# Fitting an antibody to the strands of a cupin domain

Exposed β-strands pose a mixed chemical problem for a binder. At this site on a cupin domain-containing protein from Bacillota, acidic side chains, small hydroxyls and branched hydrocarbons lie side by side. An antibody must cover the greasy parts while compensating any polar groups it takes away from water.

The target sequence: MYGKGRAFTHCTLQPGCSIGFHLHENESETYYIYSGTGEFNDNGVISTVSAGDVTFTGAGEGHGLKNIGSEPLEFIALILYK

The starting antibody Fv: VH: EVHLVESGGALVKPGGSLKLSCAASGFTLRSRISSWVRQTPDKRLEWVATILSAGGDTYYPDSVKGQFTISRDNAKNTLYLQMSSLKSEDTAMYYCSIQKSIRKYYWGQGTSVTVSS VL: DVLMTQTPLSLPVSLGDQASISCKSSQSHVHSNGKIYVEWYLQKPGQSPKLLVYKTSNLASGVPDRFSGSGSGTDFTLKISRVEAEDLGTYYCFQPSQYSRAFGGGTKLEIK

A model of the two together, with the target as the first chain:
């Protein structure tokens, strides 16, 4: 990442799994949803996400993601430093 | 092709009950955040209920809490609003609004509820 | 619940004018850690509301850059730098938190 970030990762949430709500300090995180459907928490605003959706959480903000469906939720996570 | 069709709106007397339906076709309601929004005769929009995707958590404004119940039947691909103890201020066009994906919503054509003695 | 107060209720304009719509929340937070974010919608007669702005200042896909949203705390604004005929209709601000969703009272943008 040339010192500009720390992650560019393919992630899978199995049915019933989640990433709990958490804050990012001095970094941003982007999810690109590759397949499946999830429930995304964007600083208290809950949204449905599905394939092709992009989320962005900036420094000082928080987010979470749940797979409450029956299929794997697959996404790419990109973490860039502020 | 995506369609949302609300039904069940009627003229009712104060204190009455109604159950509204929103039948979805062209996509599935499973795992989608779904809401009811009403538009009163003076064109105000009021959010009245939301049901979250799989867990079925529900949320209501104070104005209708304990009076309205949102539910979803995934097998019938249908969203419901059970209304009780209806009052004149509940007179409105009732719309379902289904979140297709982040920041993308489907809306129905509405079903009319009139509460009058 | 968070209440959203929107002004003006009616905004007559000439095409090419700048327009500005205000939305004020009754609280600066939804709960202890949930600050207010605002969405803006346009509803044309016979149509469903269309999202213009999300998270206070981000333009939705396909929305022209003559629209802009701003604000923080309790005070939020939608601006249109040069009104076009397709911009006419009723504008609503919306607070979308899962704990307290609320629309503003609406602003009708119309030709004077």

All structures and outcomes here come from computation, not from laboratory measurement. Numbering is sequential along each chain and follows no antibody scheme.

At the start, heavy-chain I33, Q99 and I102 hydrogen-bond to target T48, and heavy-chain S53 to target E39. The light chain meets the turn at target N43 and G44 and the nearby acids. Each step edits the running best, initially this design.

## Step 1: light-chain K55L

Light-chain K55L, in CDR-L2, is predicted to diminish binding sharply. Lysine forms salt bridges with target D42 and E61, whereas leucine finds no lasting partner. Light-chain K35 takes over both acids, but other light-chain contacts with target N43, G44 and V45 disappear, suggesting a wider disturbance.

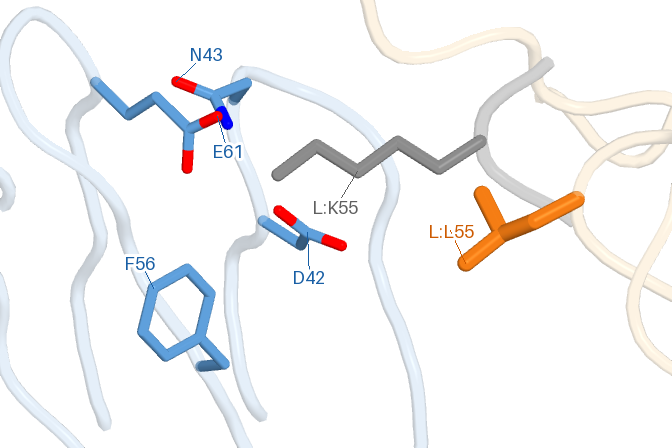
Light-chain K55L near target D42, N43 and E61, with the old side chain gray, the new one orange and target residues blue. Throughout, dashed lines are the polar contacts of just the one model drawn; the text follows the consensus of the predictions, so the two can differ.

## Step 2: heavy-chain R32I/I33F/S53G and light-chain Y37K

Heavy-chain R32I/I33F/S53G with light-chain Y37K scores below the running best. Glycine cannot make serine's side-chain hydrogen bond to target E39, and phenylalanine keeps target I46 but loses S47. The new lysine pairs with target E61 as light-chain K55 lets go of it. No single edit can be blamed.

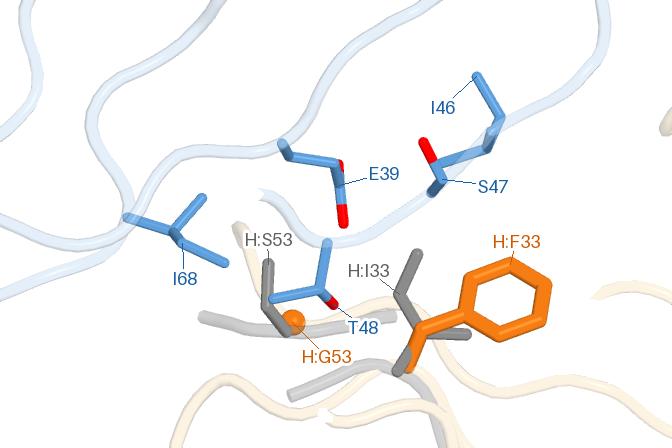
Heavy-chain I33F/S53G beside target E39, I46, S47 and T48.

## Step 3: heavy-chain I102Y

In CDR-H3, heavy-chain I102Y underperforms in silico. Tyrosine reaches a broader patch, including target F40, V54 and T55, and hydrogen-bonds to D42. However, this position loses its backbone hydrogen bonds to target T48 and D53, perhaps because accommodating the ring displaces the loop.

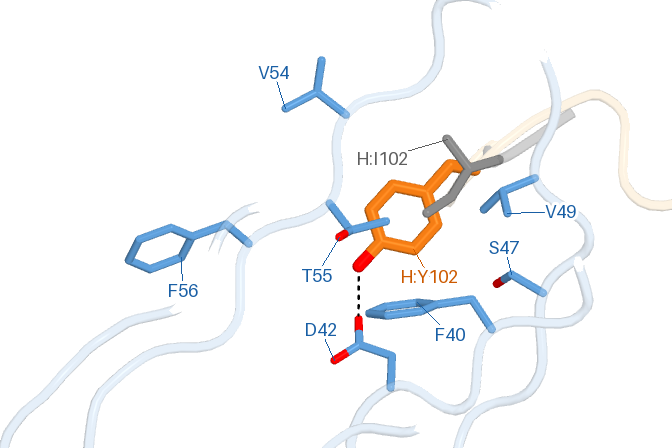
Heavy-chain I102Y among target F40, D42, V49, V54 and T55.

## Step 4: heavy-chain I102V

Heavy-chain I102V is predicted to be very harmful. Valine preserves the backbone pairing with target T48 but loses the contacts with V49 and D53. One carbon shorter than isoleucine, it may fill the space poorly in this version of the interface.

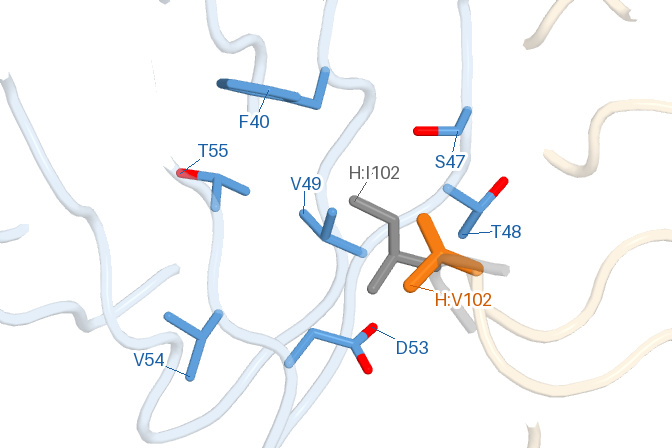
Heavy-chain I102V with target T48, V49 and D53.

## Step 5: heavy-chain G55I

Heavy-chain G55I, in CDR-H2, scores far below the running best. The glycine has no stable target contact and the variant cannot be placed reliably, so contacts offer no explanation. The loop may need a backbone shape that glycine adopts more easily.

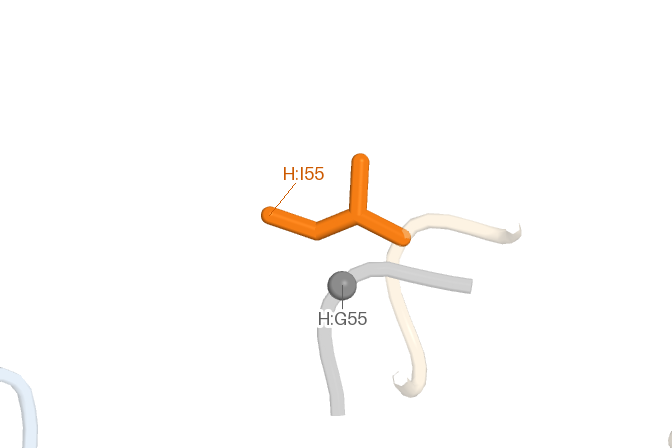
Heavy-chain G55I, with no target residue near enough to draw.

## Step 6: heavy-chain S53Y/Q99H/S101N and light-chain S97V

Combining heavy-chain S53Y/Q99H/S101N with light-chain S97V is predicted to diminish binding. Histidine retains glutamine's contacts, while asparagine and valine settle against target D53 and G44, respectively. Tyrosine rests on target I68 but gives up the hydrogen bonds to E39, and heavy-chain I102 loses its bond to target D53. Those polar losses plausibly outweigh the added packing.

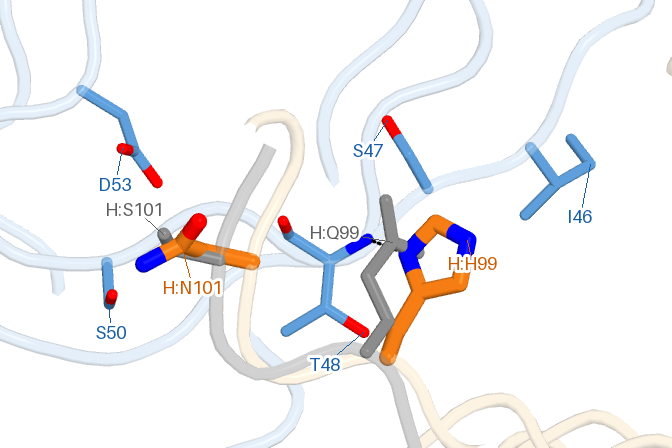
Heavy-chain Q99H/S101N beside target S47, T48, S50 and D53.

## Step 7: heavy-chain L52R/A54Y/R103I and light-chain Q98S

With heavy-chain L52R/A54Y/R103I and light-chain Q98S, the design underperforms in silico. The new arginine forms a salt bridge with target E39, and the serine bonds to the backbone of target I46. Meanwhile, the backbones of heavy-chain I33 and I102 release target T48, and that of heavy-chain S53 releases target E39. The new contacts apparently do not compensate.

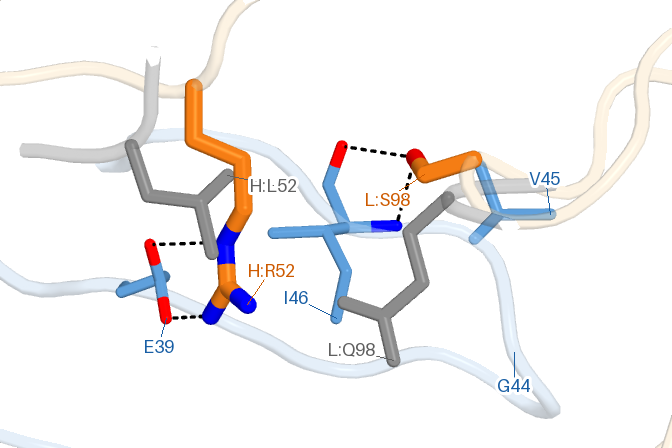
Light-chain Q98S and heavy-chain L52R with target E39, G44 and I46.

## Step 8: heavy-chain L52H/Q99S

Heavy-chain L52H/Q99S is predicted to be harmful. Histidine gains contact with target I46, but serine only grazes target T48, where glutamine lies across S47 and T48 and bonds to the latter's backbone. Lost reach is a likely cause, though the edits are not tested separately.

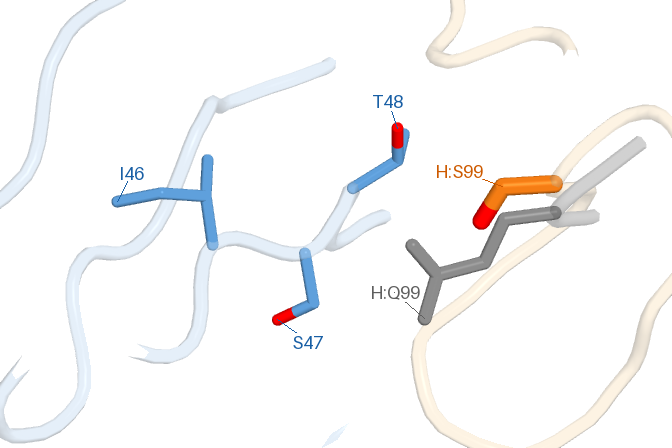
Heavy-chain Q99S next to target I46, S47 and T48.

## Step 9: heavy-chain S53W

Heavy-chain S53W scores far below the running best, which is still the starting design. Serine hydrogen-bonds to target E39, while the tryptophan variant yields no trustworthy arrangement of the complex. A bulky ring probably fits badly where a small hydroxyl meets a carboxylate.

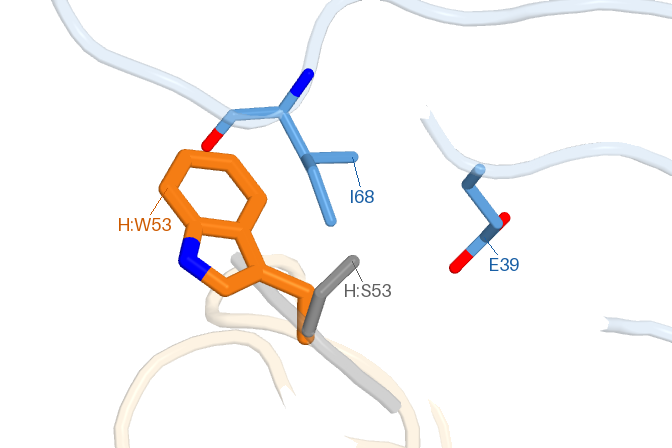
Heavy-chain S53W near target E39 and I68.

## Step 10: heavy-chain S53T/K100Y and light-chain Y37D/P96R

Heavy-chain S53T/K100Y with light-chain Y37D/P96R is predicted to boost binding, and all four edits enter the running best. Threonine keeps a hydrogen bond to target E39 and adds packing against I68. The new tyrosine's backbone bonds to target S50. In CDR-L3, arginine donates hydrogen bonds that proline cannot, reaching target S47 and the backbone of I46, while the aspartate in CDR-L1 makes little contact.

Elsewhere, heavy-chain R32 and S101 gain bonds to target S50 and D53, respectively, although some contacts with target G44, V49 and E61 lapse. The extended hydrogen bonding may explain the gain, but credit belongs to the set.

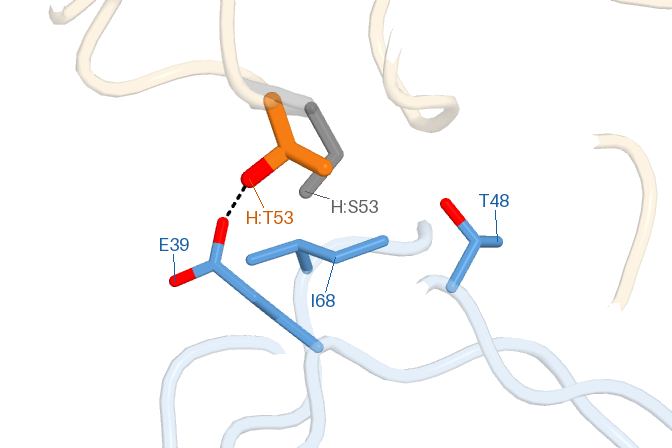
Heavy-chain S53T with target E39, T48 and I68.

## Step 11: heavy-chain S31D/I102V and light-chain D37Y/R96S

Heavy-chain S31D/I102V plus light-chain D37Y/R96S is predicted to be harmless, scoring about level with the running best, and is not kept. Tyrosine gains hydrogen bonds to target D42 and N43, while serine forfeits arginine's bonds to target I46 and S47, so the effects may cancel. Valine holds on to target D53 this time, suggesting that its cost in step 4 depends on its surroundings.

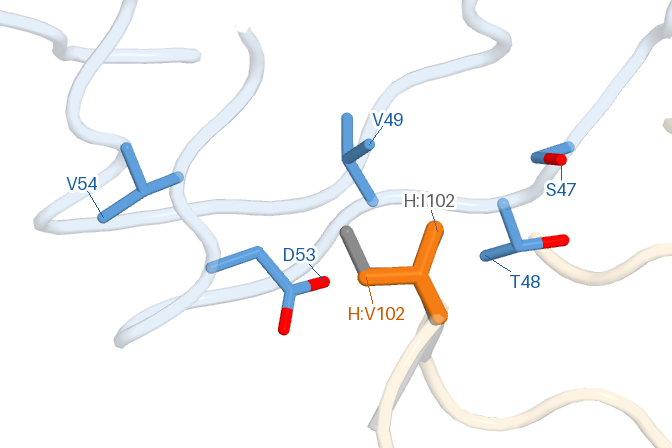
Heavy-chain I102V beside target T48, V49 and D53.

## Step 12: heavy-chain R32I/L52I/T53N/Y100G

Heavy-chain R32I/L52I/T53N/Y100G underperforms badly in silico. The replaced residues supply hydrogen bonds to target E39 and S50 and packing against I46 and T48. Without a dependable model of the variant complex, it is unclear which change matters most.

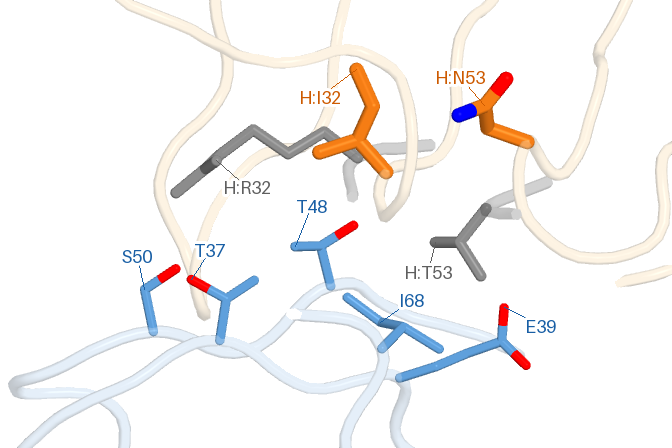
Heavy-chain R32I/T53N, overlaid on the earlier design's pose, with target T37, E39, T48 and S50.

## Step 13: heavy-chain I33D/L52F

Heavy-chain I33D/L52F is predicted to diminish binding greatly. Both original side chains lie against target I46, and the variant has no convincing docked position. A charge beside that hydrocarbon is probably costly, though crowding by phenylalanine could also contribute.

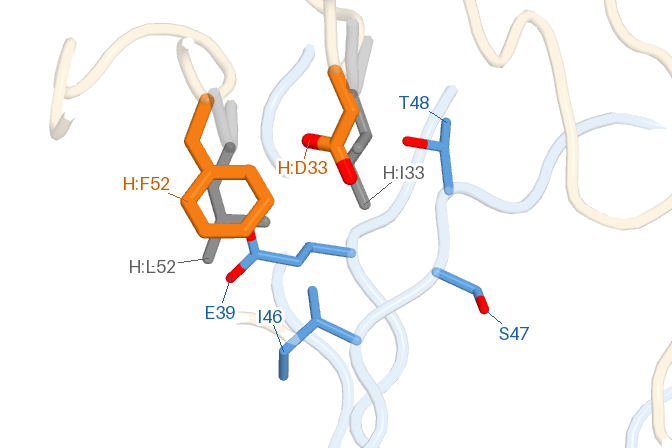
Heavy-chain I33D/L52F near target E39, I46 and S47.

## Step 14: heavy-chain R32K/I33T

The CDR-H1 pair heavy-chain R32K/I33T scores below the running best. Lysine loses arginine's hydrogen bond to target S50 and its packing against T48. Threonine adds a bond to target T48 but leaves I46 and S47. Preserving charge and branching seems insufficient here.

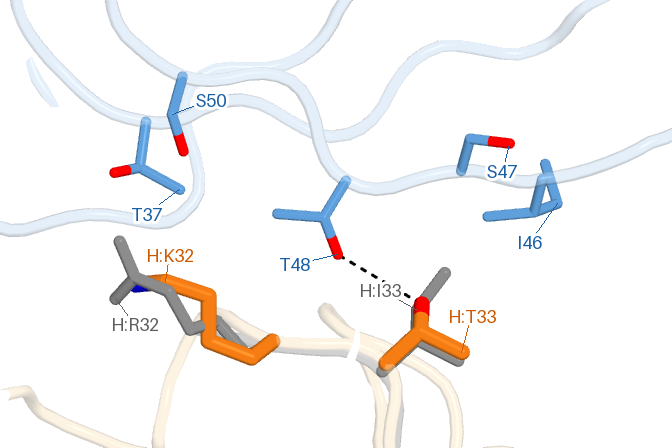
Heavy-chain R32K/I33T with target I46, S47, T48 and S50.

## Step 15: light-chain D37Y

Light-chain D37Y outperforms the running best in silico and is carried forward. Where aspartate only brushes target V45, the restored tyrosine covers V45 and D42 and hydrogen-bonds to D42. A neutral ring with a hydroxyl should suit this partly acidic patch better than another acid. This isolated edit suggests that step 10 gains despite light-chain Y37D.

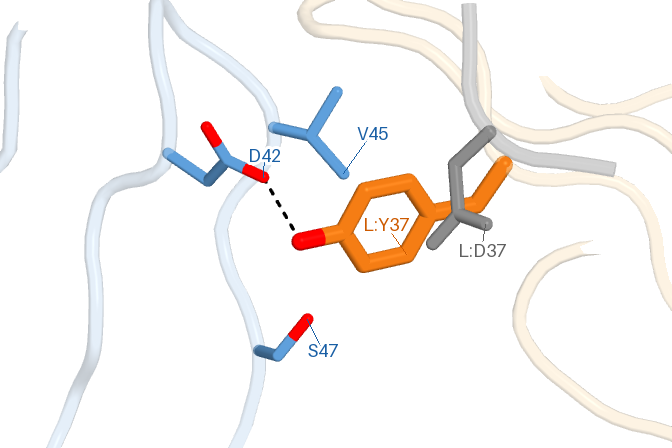
Light-chain D37Y beside target D42, V45 and S47.

## Step 16: heavy-chain T53S/I102L

Heavy-chain T53S/I102L is predicted to be helpful and joins the running best. Serine keeps threonine's contacts with target E39 and I68. Leucine retains the backbone bonds to target T48 and D53 and stays against V49, while its other packing shifts from S47 to D53. Heavy-chain S101 loses a bond to target D53. These small shifts do not clearly explain the gain.

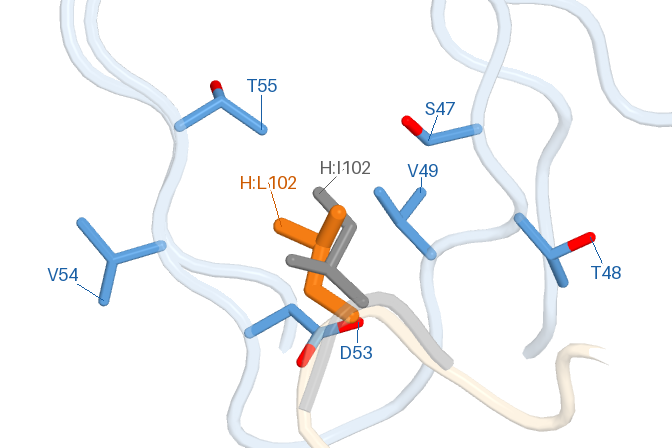
Heavy-chain I102L among target S47, T48, V49 and D53.

## The resulting design

The design from step 16 is the best overall and scores far above the start. With two positions restored, its net edits are heavy-chain K100Y/I102L and light-chain P96R.

Its sequence: VH: EVHLVESGGALVKPGGSLKLSCAASGFTLRSRISSWVRQTPDKRLEWVATILSAGGDTYYPDSVKGQFTISRDNAKNTLYLQMSSLKSEDTAMYYCSIQYSLRKYYWGQGTSVTVSS VL: DVLMTQTPLSLPVSLGDQASISCKSSQSHVHSNGKIYVEWYLQKPGQSPKLLVYKTSNLASGVPDRFSGSGSGTDFTLKISRVEAEDLGTYYCFQRSQYSRAFGGGTKLEIK

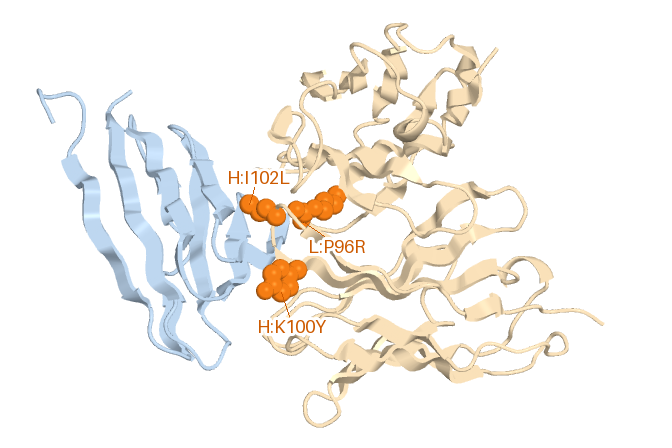
The whole final complex, with the target pale blue, the binder pale orange and side chains that differ from the start as orange spheres.

## What this target wants

The predictions favor a binder that hydrogen-bonds along the target strand from I46 to S50. Heavy-chain I33, Q99 and L102 converge on target T48. The preferred side chains appear to be aliphatic at heavy-chain 33, long and polar at 99, and leucine-sized at 102. Arginines at heavy-chain 32 and light-chain 96 extend the network, as does the backbone of heavy-chain Y100.

Around that strand, the models favor partners for the acids: a small hydroxyl at heavy-chain 53 for target E39, tyrosine at light-chain 37 for target D42, and a lysine near target D42 and E61. Light-chain K55 fills that role initially, and light-chain K35 does so in the final design.

The predictions argue against aromatic rings at heavy-chain 53 or 102, isoleucine in place of heavy-chain G55, leucine in place of light-chain K55, and an acid at light-chain 37 or, less certainly, heavy-chain 33. Extra packing is worth checking against the hydrogen bonds it displaces, especially those to target E39, T48 and D53.